Side-chain swaps in a minibinder against a TF-B3 domain protein

The target is a TF-B3 domain-containing protein from Salicaceae.

Target sequence: MANLRKTLSETDVEVRFSVPSKWFKENLFSRFEGKNKLDLPVKDLSGEVQSFGFSVRTKGNHFKPVISRGWRKFVHAKGLKPGNKIIFVMENDPETGTEYKVEVIKEIRLFGRDIEGRV

Starting binder sequence: QAIEKVREKFEAAAEEIEDFTIEDVLDVGEDLVKDGFSFEFEAEDEDDDTYLDIQPIINGLEEADPDSDTFSTYFKFKGKNYYLRIRRRQ

Predicted structure:
């Protein structure tokens, strides 16, 4: 399964993005090759390449894949809030060298109405 | 007693962890968010495995008003800047 779609929680926005375990195991875990971290370049809708640090926890008895490095910067740059949606889509772009694109769906207030927009 | 709860969580983590890292601060942050706090931590060092002296946070929490709804602190460690703000949600 190449696409990930998730509604952001408070923890996702304020601390780290919790990656759904099934998507992680199917798409990224083999790339870790026994390590606990993987930096992945991801293209956003503006065309900018984000460097996301994916990791699994190495302390305690918890298996929890997350995006930590680069995530807080992305959250602030895009003004992400709980309830916004994030989509990771497999899309090769030879010019940027990326294999994934990230999209965000935000609620946008326009003329007193709430509508959804991708950014 | 909101800030007292924050202090207790950081102190408990500090007792369990000999070599504290940025990842450990984030772990405490996740627990606090689940307990109804907002959590903002900005670290100039982007590597979560980087060691961090937790004592400035502990000292700040010990000096804070235990009845306050908000705590913030700024400190330097090994030439890099760190900012932490925690507030009880309404």
């Amino acid at each position: 399964m190449a696409n990930l779609r998730k509604t952001l929680s408070e923890t996702d926005v304020e601390v780290r993005f919790s990656v759904p375990s099934k998507w992680f195991k199917e798409n990224l875990f083999s790339r870790f090759e026994g390590k606990n971290k993987l930096d992945l370049p991801v293209k956003d809708l503006s065309g900018e390449v984000q460097s996301f640090g994916f990791s699994v926890r190495t302390k305690g008895n918890h298996f929890k894949p997350v995006i930590s490095r680069g995530w807080r910067k992305f959250v602030h740059a895009k003004g992400l809030k709980p309830g916004n949606k994030i989509i990771f889509v497999m899309e090769n772009d030879p010019e940027t060298g990326t294999e994934y694109k990230v999209e965000v769906i935000k609620e946008i207030r326009l003329f007193g109405r709430d509508i959804e927009g991708r950014v | 007693q909101a800030i007292e709860k924050v202090r207790e969580k950081f102190e408990a983590a500090a007792e369990e962890i000999e070599d504290f890292t940025i990842e450990d601060v984030l772990d405490v942050g996740e627990d606090l968010v689940k307990d109804g706090f907002s959590f903002e931590f900005e670290a100039e060092d982007e590597d979560d495995d980087t060691y961090l002296d937790i004592q400035p946070i502990i000292n700040g929490l010990e000096e804070a008003d235990p009845d306050s709804d908000t705590f913030s602190t700024y400190f330097k460690f090994k030439g890099k800047n760190y900012y932490l703000r925690i507030r009880r949600r309404q």

All structures and outcomes here are computed rather than measured, and each effect comes from comparing how favorably a model rates the predicted interfaces.

1. E30D with E42H is predicted to be severely damaging. The binder's Glu30, on its second helix, lies against the target's Thr11 and Val15 and forms salt bridges with Arg16, Arg57 and Lys64. Aspartate keeps the charge but is one methylene shorter, so it may fall short of those partners. Binder Glu42, on the first strand, only grazes target His76. The model cannot place this variant reliably, and although Glu30 is the likelier cause, the swaps are not separated. The starting design remains the incumbent.

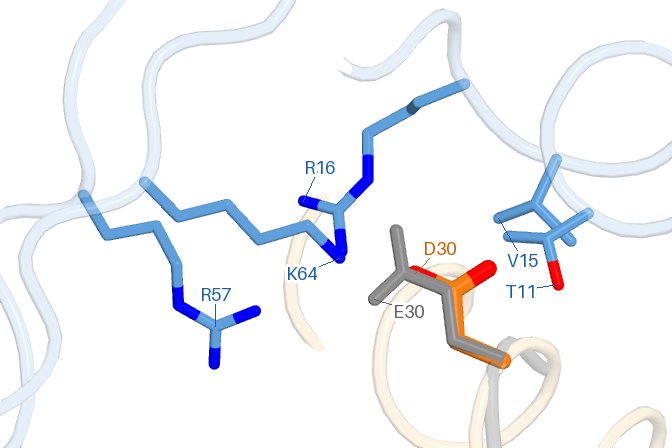
E30D overlaid on the earlier pose near target Thr11, Val15, Arg16, Arg57 and Lys64, with the old side chain gray, the new one orange and target residues blue. Dashes in these pictures mark polar contacts in a single prediction; the text follows the consensus of the predictions, so the two can differ.

2. The pair E46W and R89N comes out far behind in the prediction. Both are binder loop positions: Glu46 rests against target Arg69, and Arg89 pairs with target Glu10 and Glu14. Asparagine gives up the positive charge and reach that suit those carboxylates, while tryptophan puts a bulky ring where an acid faced an arginine. Either could explain why no dependable complex emerges.

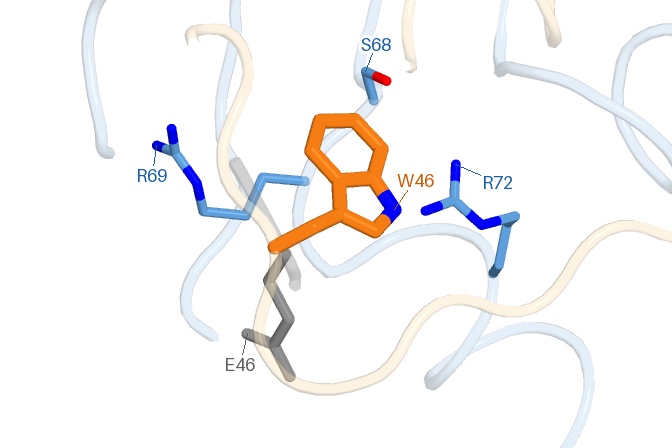
E46W overlaid on the earlier pose, with target Ser68, Arg69 and Arg72.

3. On its own, E30F is predicted to be highly damaging. Phenylalanine could in principle cover the target's Thr11 and Val15, but it offers no counter-charge to Arg16, Arg57 and Lys64, and the binding mode becomes uncertain. This isolates binder position 30 and suggests that hydrophobic bulk cannot stand in for a well-placed carboxylate.

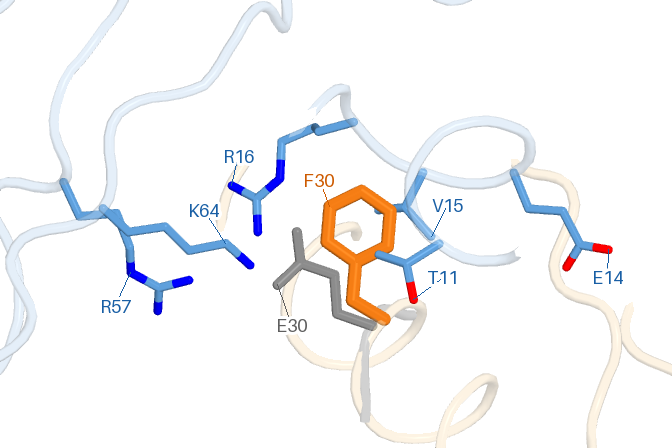
E30F overlaid on the earlier pose among target Thr11, Val15, Arg16, Arg57 and Lys64.

4. Combining L26W with E30Y leaves the variant well behind the incumbent in the prediction. Binder Leu26, one helical turn from Glu30, sits against target Val15 and Arg16, where tryptophan may be too large. Tyrosine removes the charge at position 30 just as phenylalanine did. That alone could account for the lack of a settled pose, so we learn little about position 26.

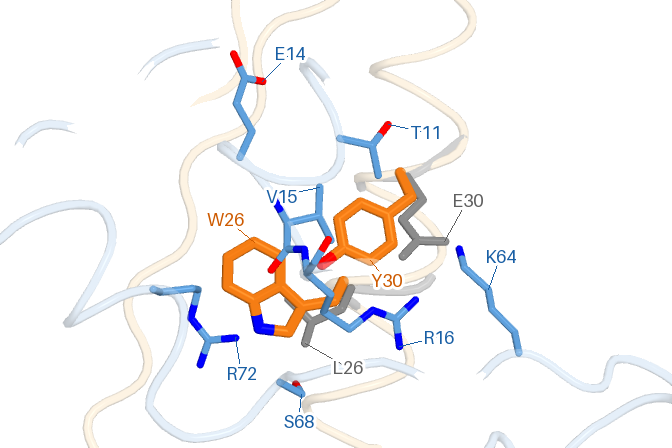
L26W and E30Y overlaid on the earlier pose, with target Thr11, Val15, Arg16 and Lys64.

5. F20P is predicted to be advantageous. This binder position lies in the loop before the second helix, and neither side chain makes a lasting contact with the target. The gains appear elsewhere: binder Glu30 now packs against target Arg16, Val33 against Thr11, and Asp48 hydrogen-bonds to the backbone of Arg69. Proline may restrict the loop and help seat the helix, though the contacts do not establish that. This variant becomes the incumbent.

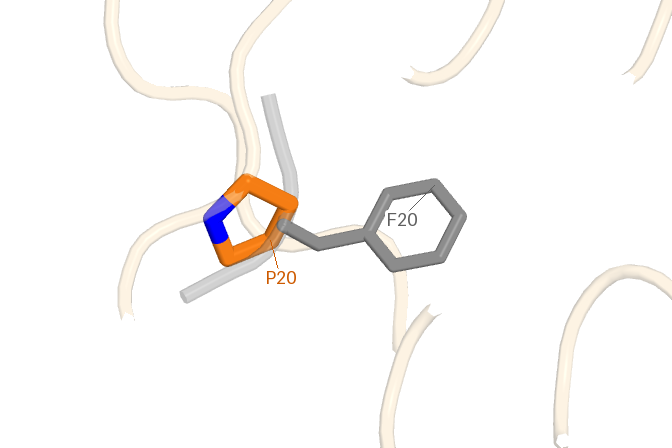
F20P, with no target residue close enough to be drawn.

6. With F39H and R89H, the design comes out far behind in the prediction. Binder Phe39, on the first strand, makes a backbone hydrogen bond to target Glu14 and covers Val15 with its ring. Histidine could keep the backbone bond but is a more polar neighbor for valine. At position 89 it is shorter than arginine and mostly uncharged, a poor partner for target Glu10 and Glu14. No trustworthy pose remains to tell these effects apart.

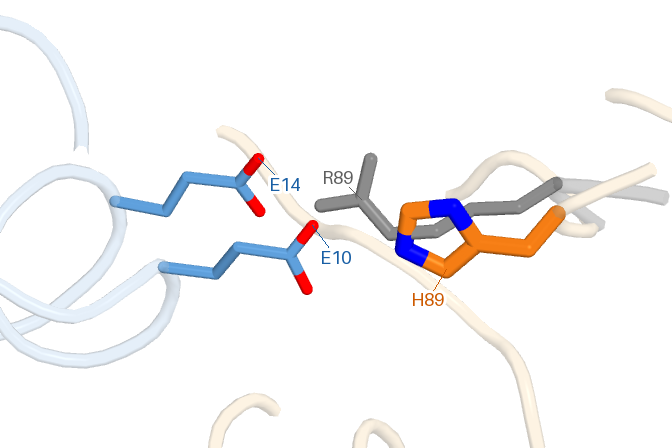
R89H overlaid on the earlier pose, with target Glu10 and Glu14.

7. L26D plus A43D is predicted to be very damaging. Binder Ala43, on the first strand, only brushes target Arg72, whereas Leu26 is in close contact with Val15 and Arg16. An aspartate near either arginine might seem attractive, but at position 26 it also puts a charge against valine in place of a hydrophobic contact. That may be why the docking becomes unreliable, though A43D could contribute.

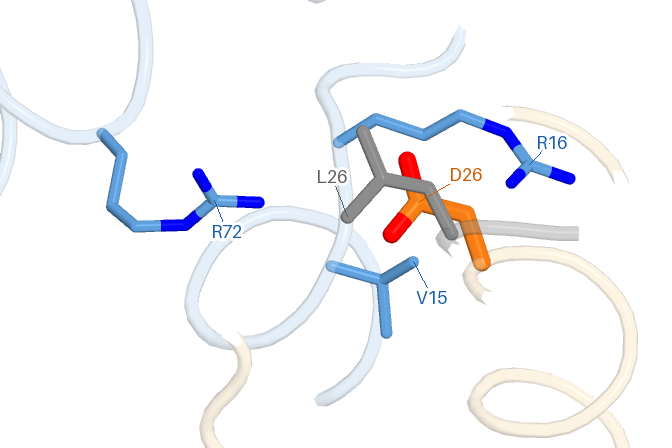
L26D with target Val15, Arg16 and Arg72.

8. F39L together with E42I comes out behind in the prediction. Binder Leu39 keeps the backbone hydrogen bond to target Glu14 but loses the ring's contact with Val15. Ile42 drops the salt bridge that Glu42 makes with target Arg72 in the incumbent. Binder Leu26 picks up Arg72, but the packing of Glu30 on Arg16 and of Val33 on Thr11 disappears. The complex holds together, and either swap could be responsible for the thinner interface.

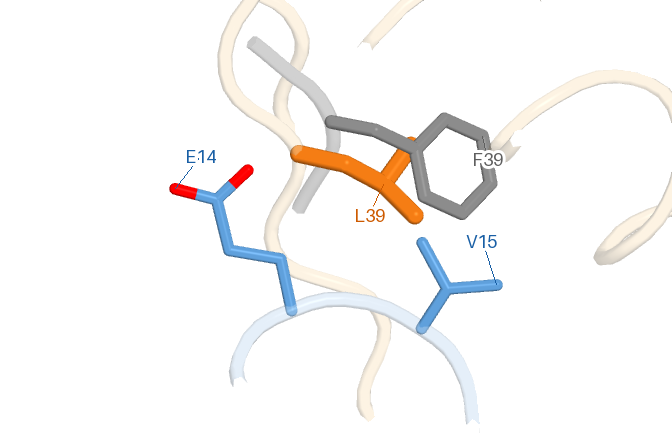
F39L with target Glu14 and Val15.

9. The single swap G29R is predicted to be strongly damaging. Binder Gly29, in the second helix, makes only glancing contact with target Val15, yet with arginine there the model finds no convincing arrangement. A long side chain may have no room at this spot, and its positive charge near target Arg16 may add to the trouble.

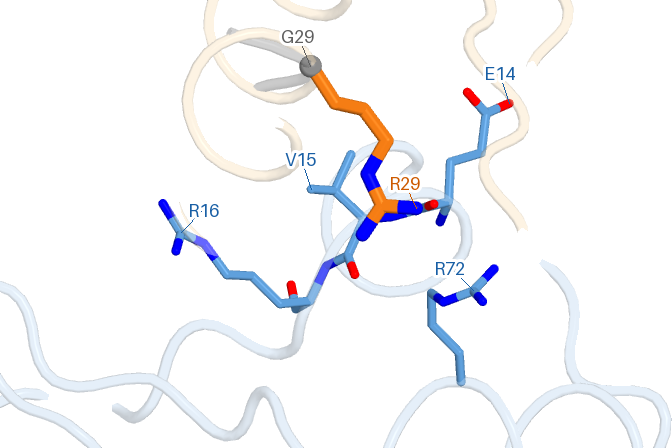
G29R overlaid on the earlier pose, with target Glu14, Val15, Arg16 and Arg72.

10. A variant carrying E23Y and F41D falls far behind in the prediction. Binder Glu23, early in the second helix, forms a salt bridge with target Lys37 that tyrosine cannot replace. Binder Phe41 hydrogen-bonds to target Arg72 through its backbone, which aspartate could also do, but trading an aromatic strand residue for a charge may unsettle the fold. With the pose uncertain, both explanations stay open.

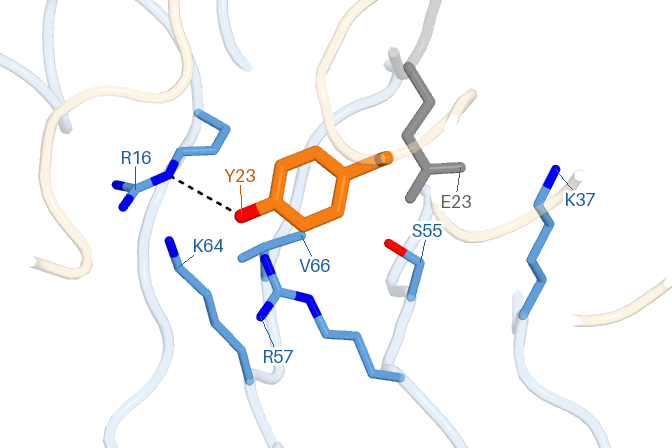
E23Y with target Arg16, Lys37, Ser55, Arg57 and Lys64.

11. E23Q paired with R89L is predicted to be badly damaging. Glutamine preserves the shape of binder Glu23 but not its charge pairing with target Lys37, and leucine cannot pair with target Glu10 and Glu14 as Arg89 does. The binder has no well-defined placement, plausibly because it gives up charge complementarity on both the basic and the acidic patch.

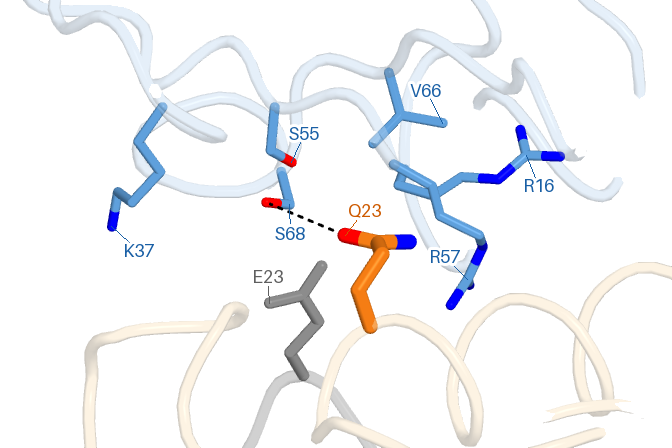
E23Q with target Arg16, Lys37, Ser55 and Arg57.

12. G29L, too, comes out far behind in the prediction. Leucine favors helices and would seem a natural partner for target Val15, which binder Gly29 only just reaches, but the model again cannot settle on a complex. Since a charged and a hydrophobic side chain fare alike, size is the simpler explanation. Glycine probably lets the helix fit snugly, either against the target or within the binder's own fold.

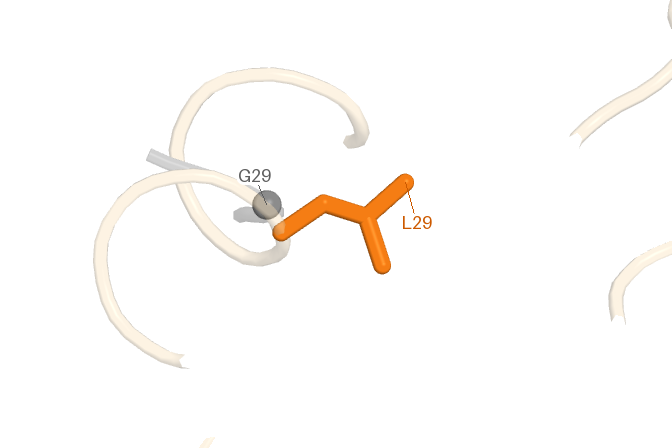
G29L, with no target residue near enough to be drawn.

13. E8S with E23D is predicted to be advantageous. Binder position 8, on the first helix, stays clear of the target before and after. The shorter acid at position 23 changes partners, leaving target Lys37 for Arg16 and Arg57. Binder Asp27 adds a salt bridge to target Lys64, Lys34 packs against Thr11 and Glu46 against Arg69, while Asp48 loses its hydrogen bond to the Arg69 backbone. Gathering acids around the target's basic loops is a plausible reason for the gain, though E23D is not tested alone. Both swaps pass into the incumbent.

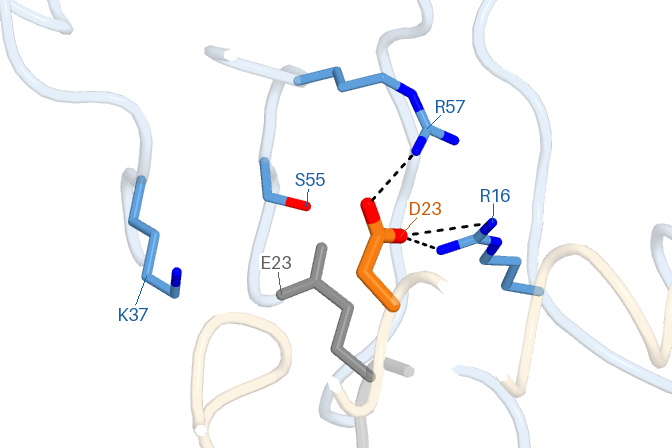
E23D with target Arg16, Lys37, Ser55 and Arg57.

14. Introducing I17Y and D27P is predicted to be severely damaging. Binder Ile17, in a loop, has only marginal contact with target Lys59, but Asp27 forms salt bridges with Arg16, Arg57 and Lys64. Proline removes that charge and a backbone amide the second helix needs for its own hydrogen bonding. This is the likelier reason that no reliable pose is found, although the tyrosine is not cleared.

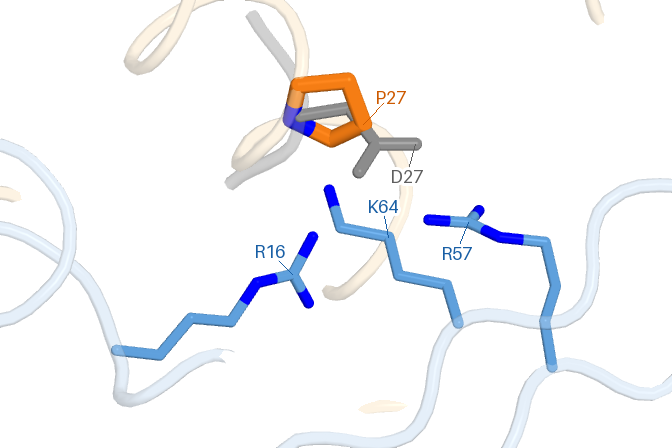
D27P overlaid on the earlier pose, with target Arg16, Arg57 and Lys64.

15. K76S is predicted to be tolerated, finishing about level with the incumbent. The position is on the binder's second strand, and neither lysine nor serine engages the target consistently, which fits the lack of effect. The swap is not carried forward.

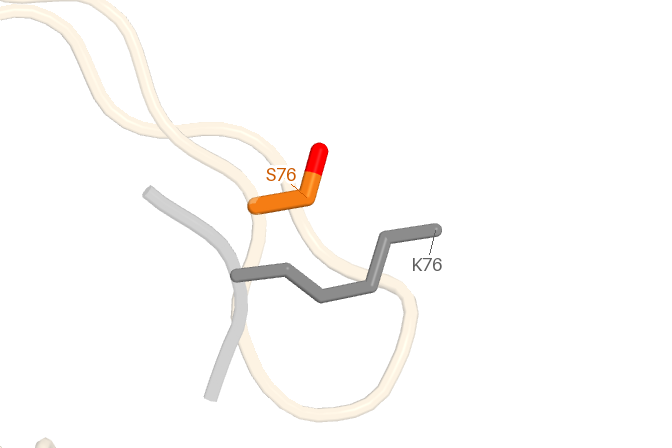
K76S, with no target residue close enough to appear.

16. D48P and S72A together come out ahead in the prediction. In the binder's acidic loop, Asp48 hydrogen-bonds to target Ser68, whereas Pro48 packs against Lys37. The ring may suit the aliphatic part of that lysine while stiffening the loop. Binder position 72, on the second strand, has no sustained target contact as serine or alanine, but an indirect contribution cannot be excluded. The incumbent takes on both swaps.

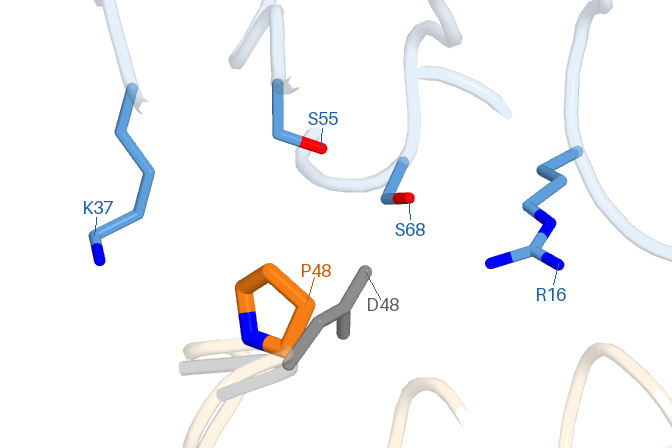
D48P with target Arg16, Lys37, Ser55 and Ser68.

17. The combination of E40N and D47E is predicted to be advantageous. On the binder's first strand, Glu40 hardly reaches target Arg72, while Asn40 hydrogen-bonds to it. In the loop, Glu47 keeps the salt bridge Asp47 made with target Lys37 and adds Arg69, presumably through its extra methylene. Binder Asp23 also gains packing against target Arg57. Each swap adds a contact, so neither can take sole credit, and both are kept.

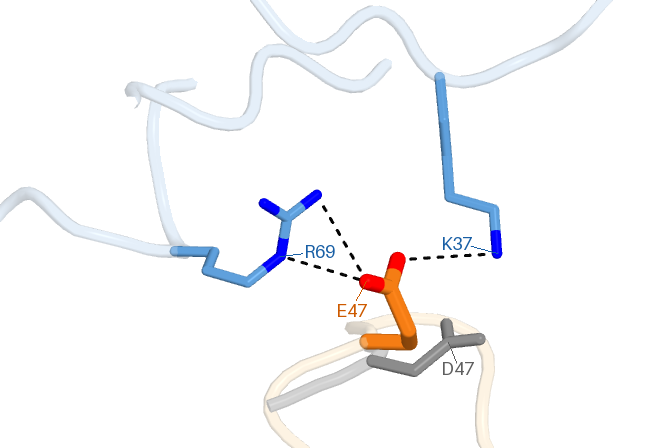
D47E with target Lys37 and Arg69.

18. L26H with F39Y comes out far behind in the prediction. Binder Leu26 and Phe39 both pack against target Val15, with Leu26 also touching Arg16 and the Phe39 backbone bonding to Glu14. Both swaps bring polar groups to this small hydrophobic contact, where even tyrosine's hydroxyl may be hard to accommodate. The model loses confidence in the complex, and the incumbent stands.

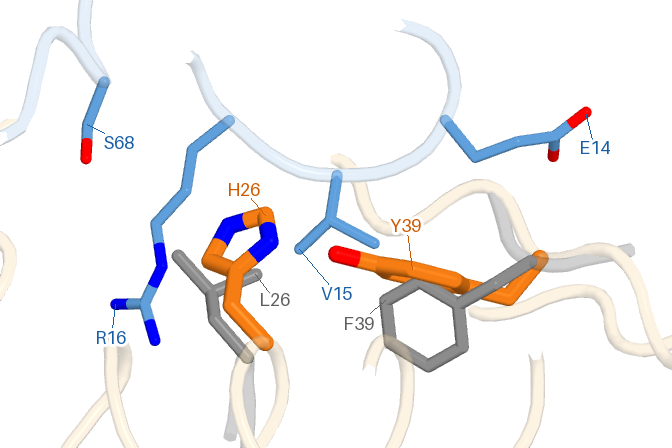
L26H and F39Y overlaid on the earlier pose, with target Glu14, Val15, Arg16 and Ser68.

The best design overall is variant 17, which carries E8S, F20P, E23D, E40N, D47E, D48P and S72A. It comes out far ahead of the start in the prediction, with a confidently modelled interface.

Final binder sequence: QAIEKVRSKFEAAAEEIEDPTIDDVLDVGEDLVKDGFSFNFEAEDEEPDTYLDIQPIINGLEEADPDSDTFATYFKFKGKNYYLRIRRRQ

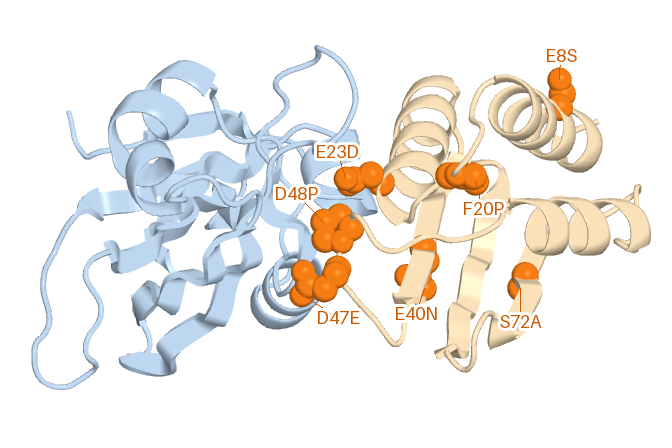
The final complex, with the target pale blue, the binder pale orange and side chains that differ from the start as orange spheres.

The predictions favor a binder whose second helix presents acids to the target's basic loops: Asp23 and Asp27 to Arg16 and Arg57, and Glu30 to Arg16 and Lys64. Beside these they favor nonpolar cover, with binder Leu26 and Phe39 on target Val15, Val33 against Glu10, Thr11 and Glu14, and glycine at binder position 29. In the binder's acidic loop, Glu47 suits target Lys37 and Arg69, supported by Glu46 and Asp49. Binder Arg89 supplies a long positive side chain for target Glu10 and Glu14, and Asn40 a hydrogen bond to target Arg72. Proline is favored at binder loop position 20 and accepted at 48.

The clearest things to avoid, each shown by a single swap, are a large side chain at binder position 29 and an aromatic in place of Glu30. On the weaker evidence of paired swaps, the predictions also disfavor shortening Glu30, removing the charge at 23 or 89, putting proline at 27, and placing polar or bulkier groups at 26 and 39.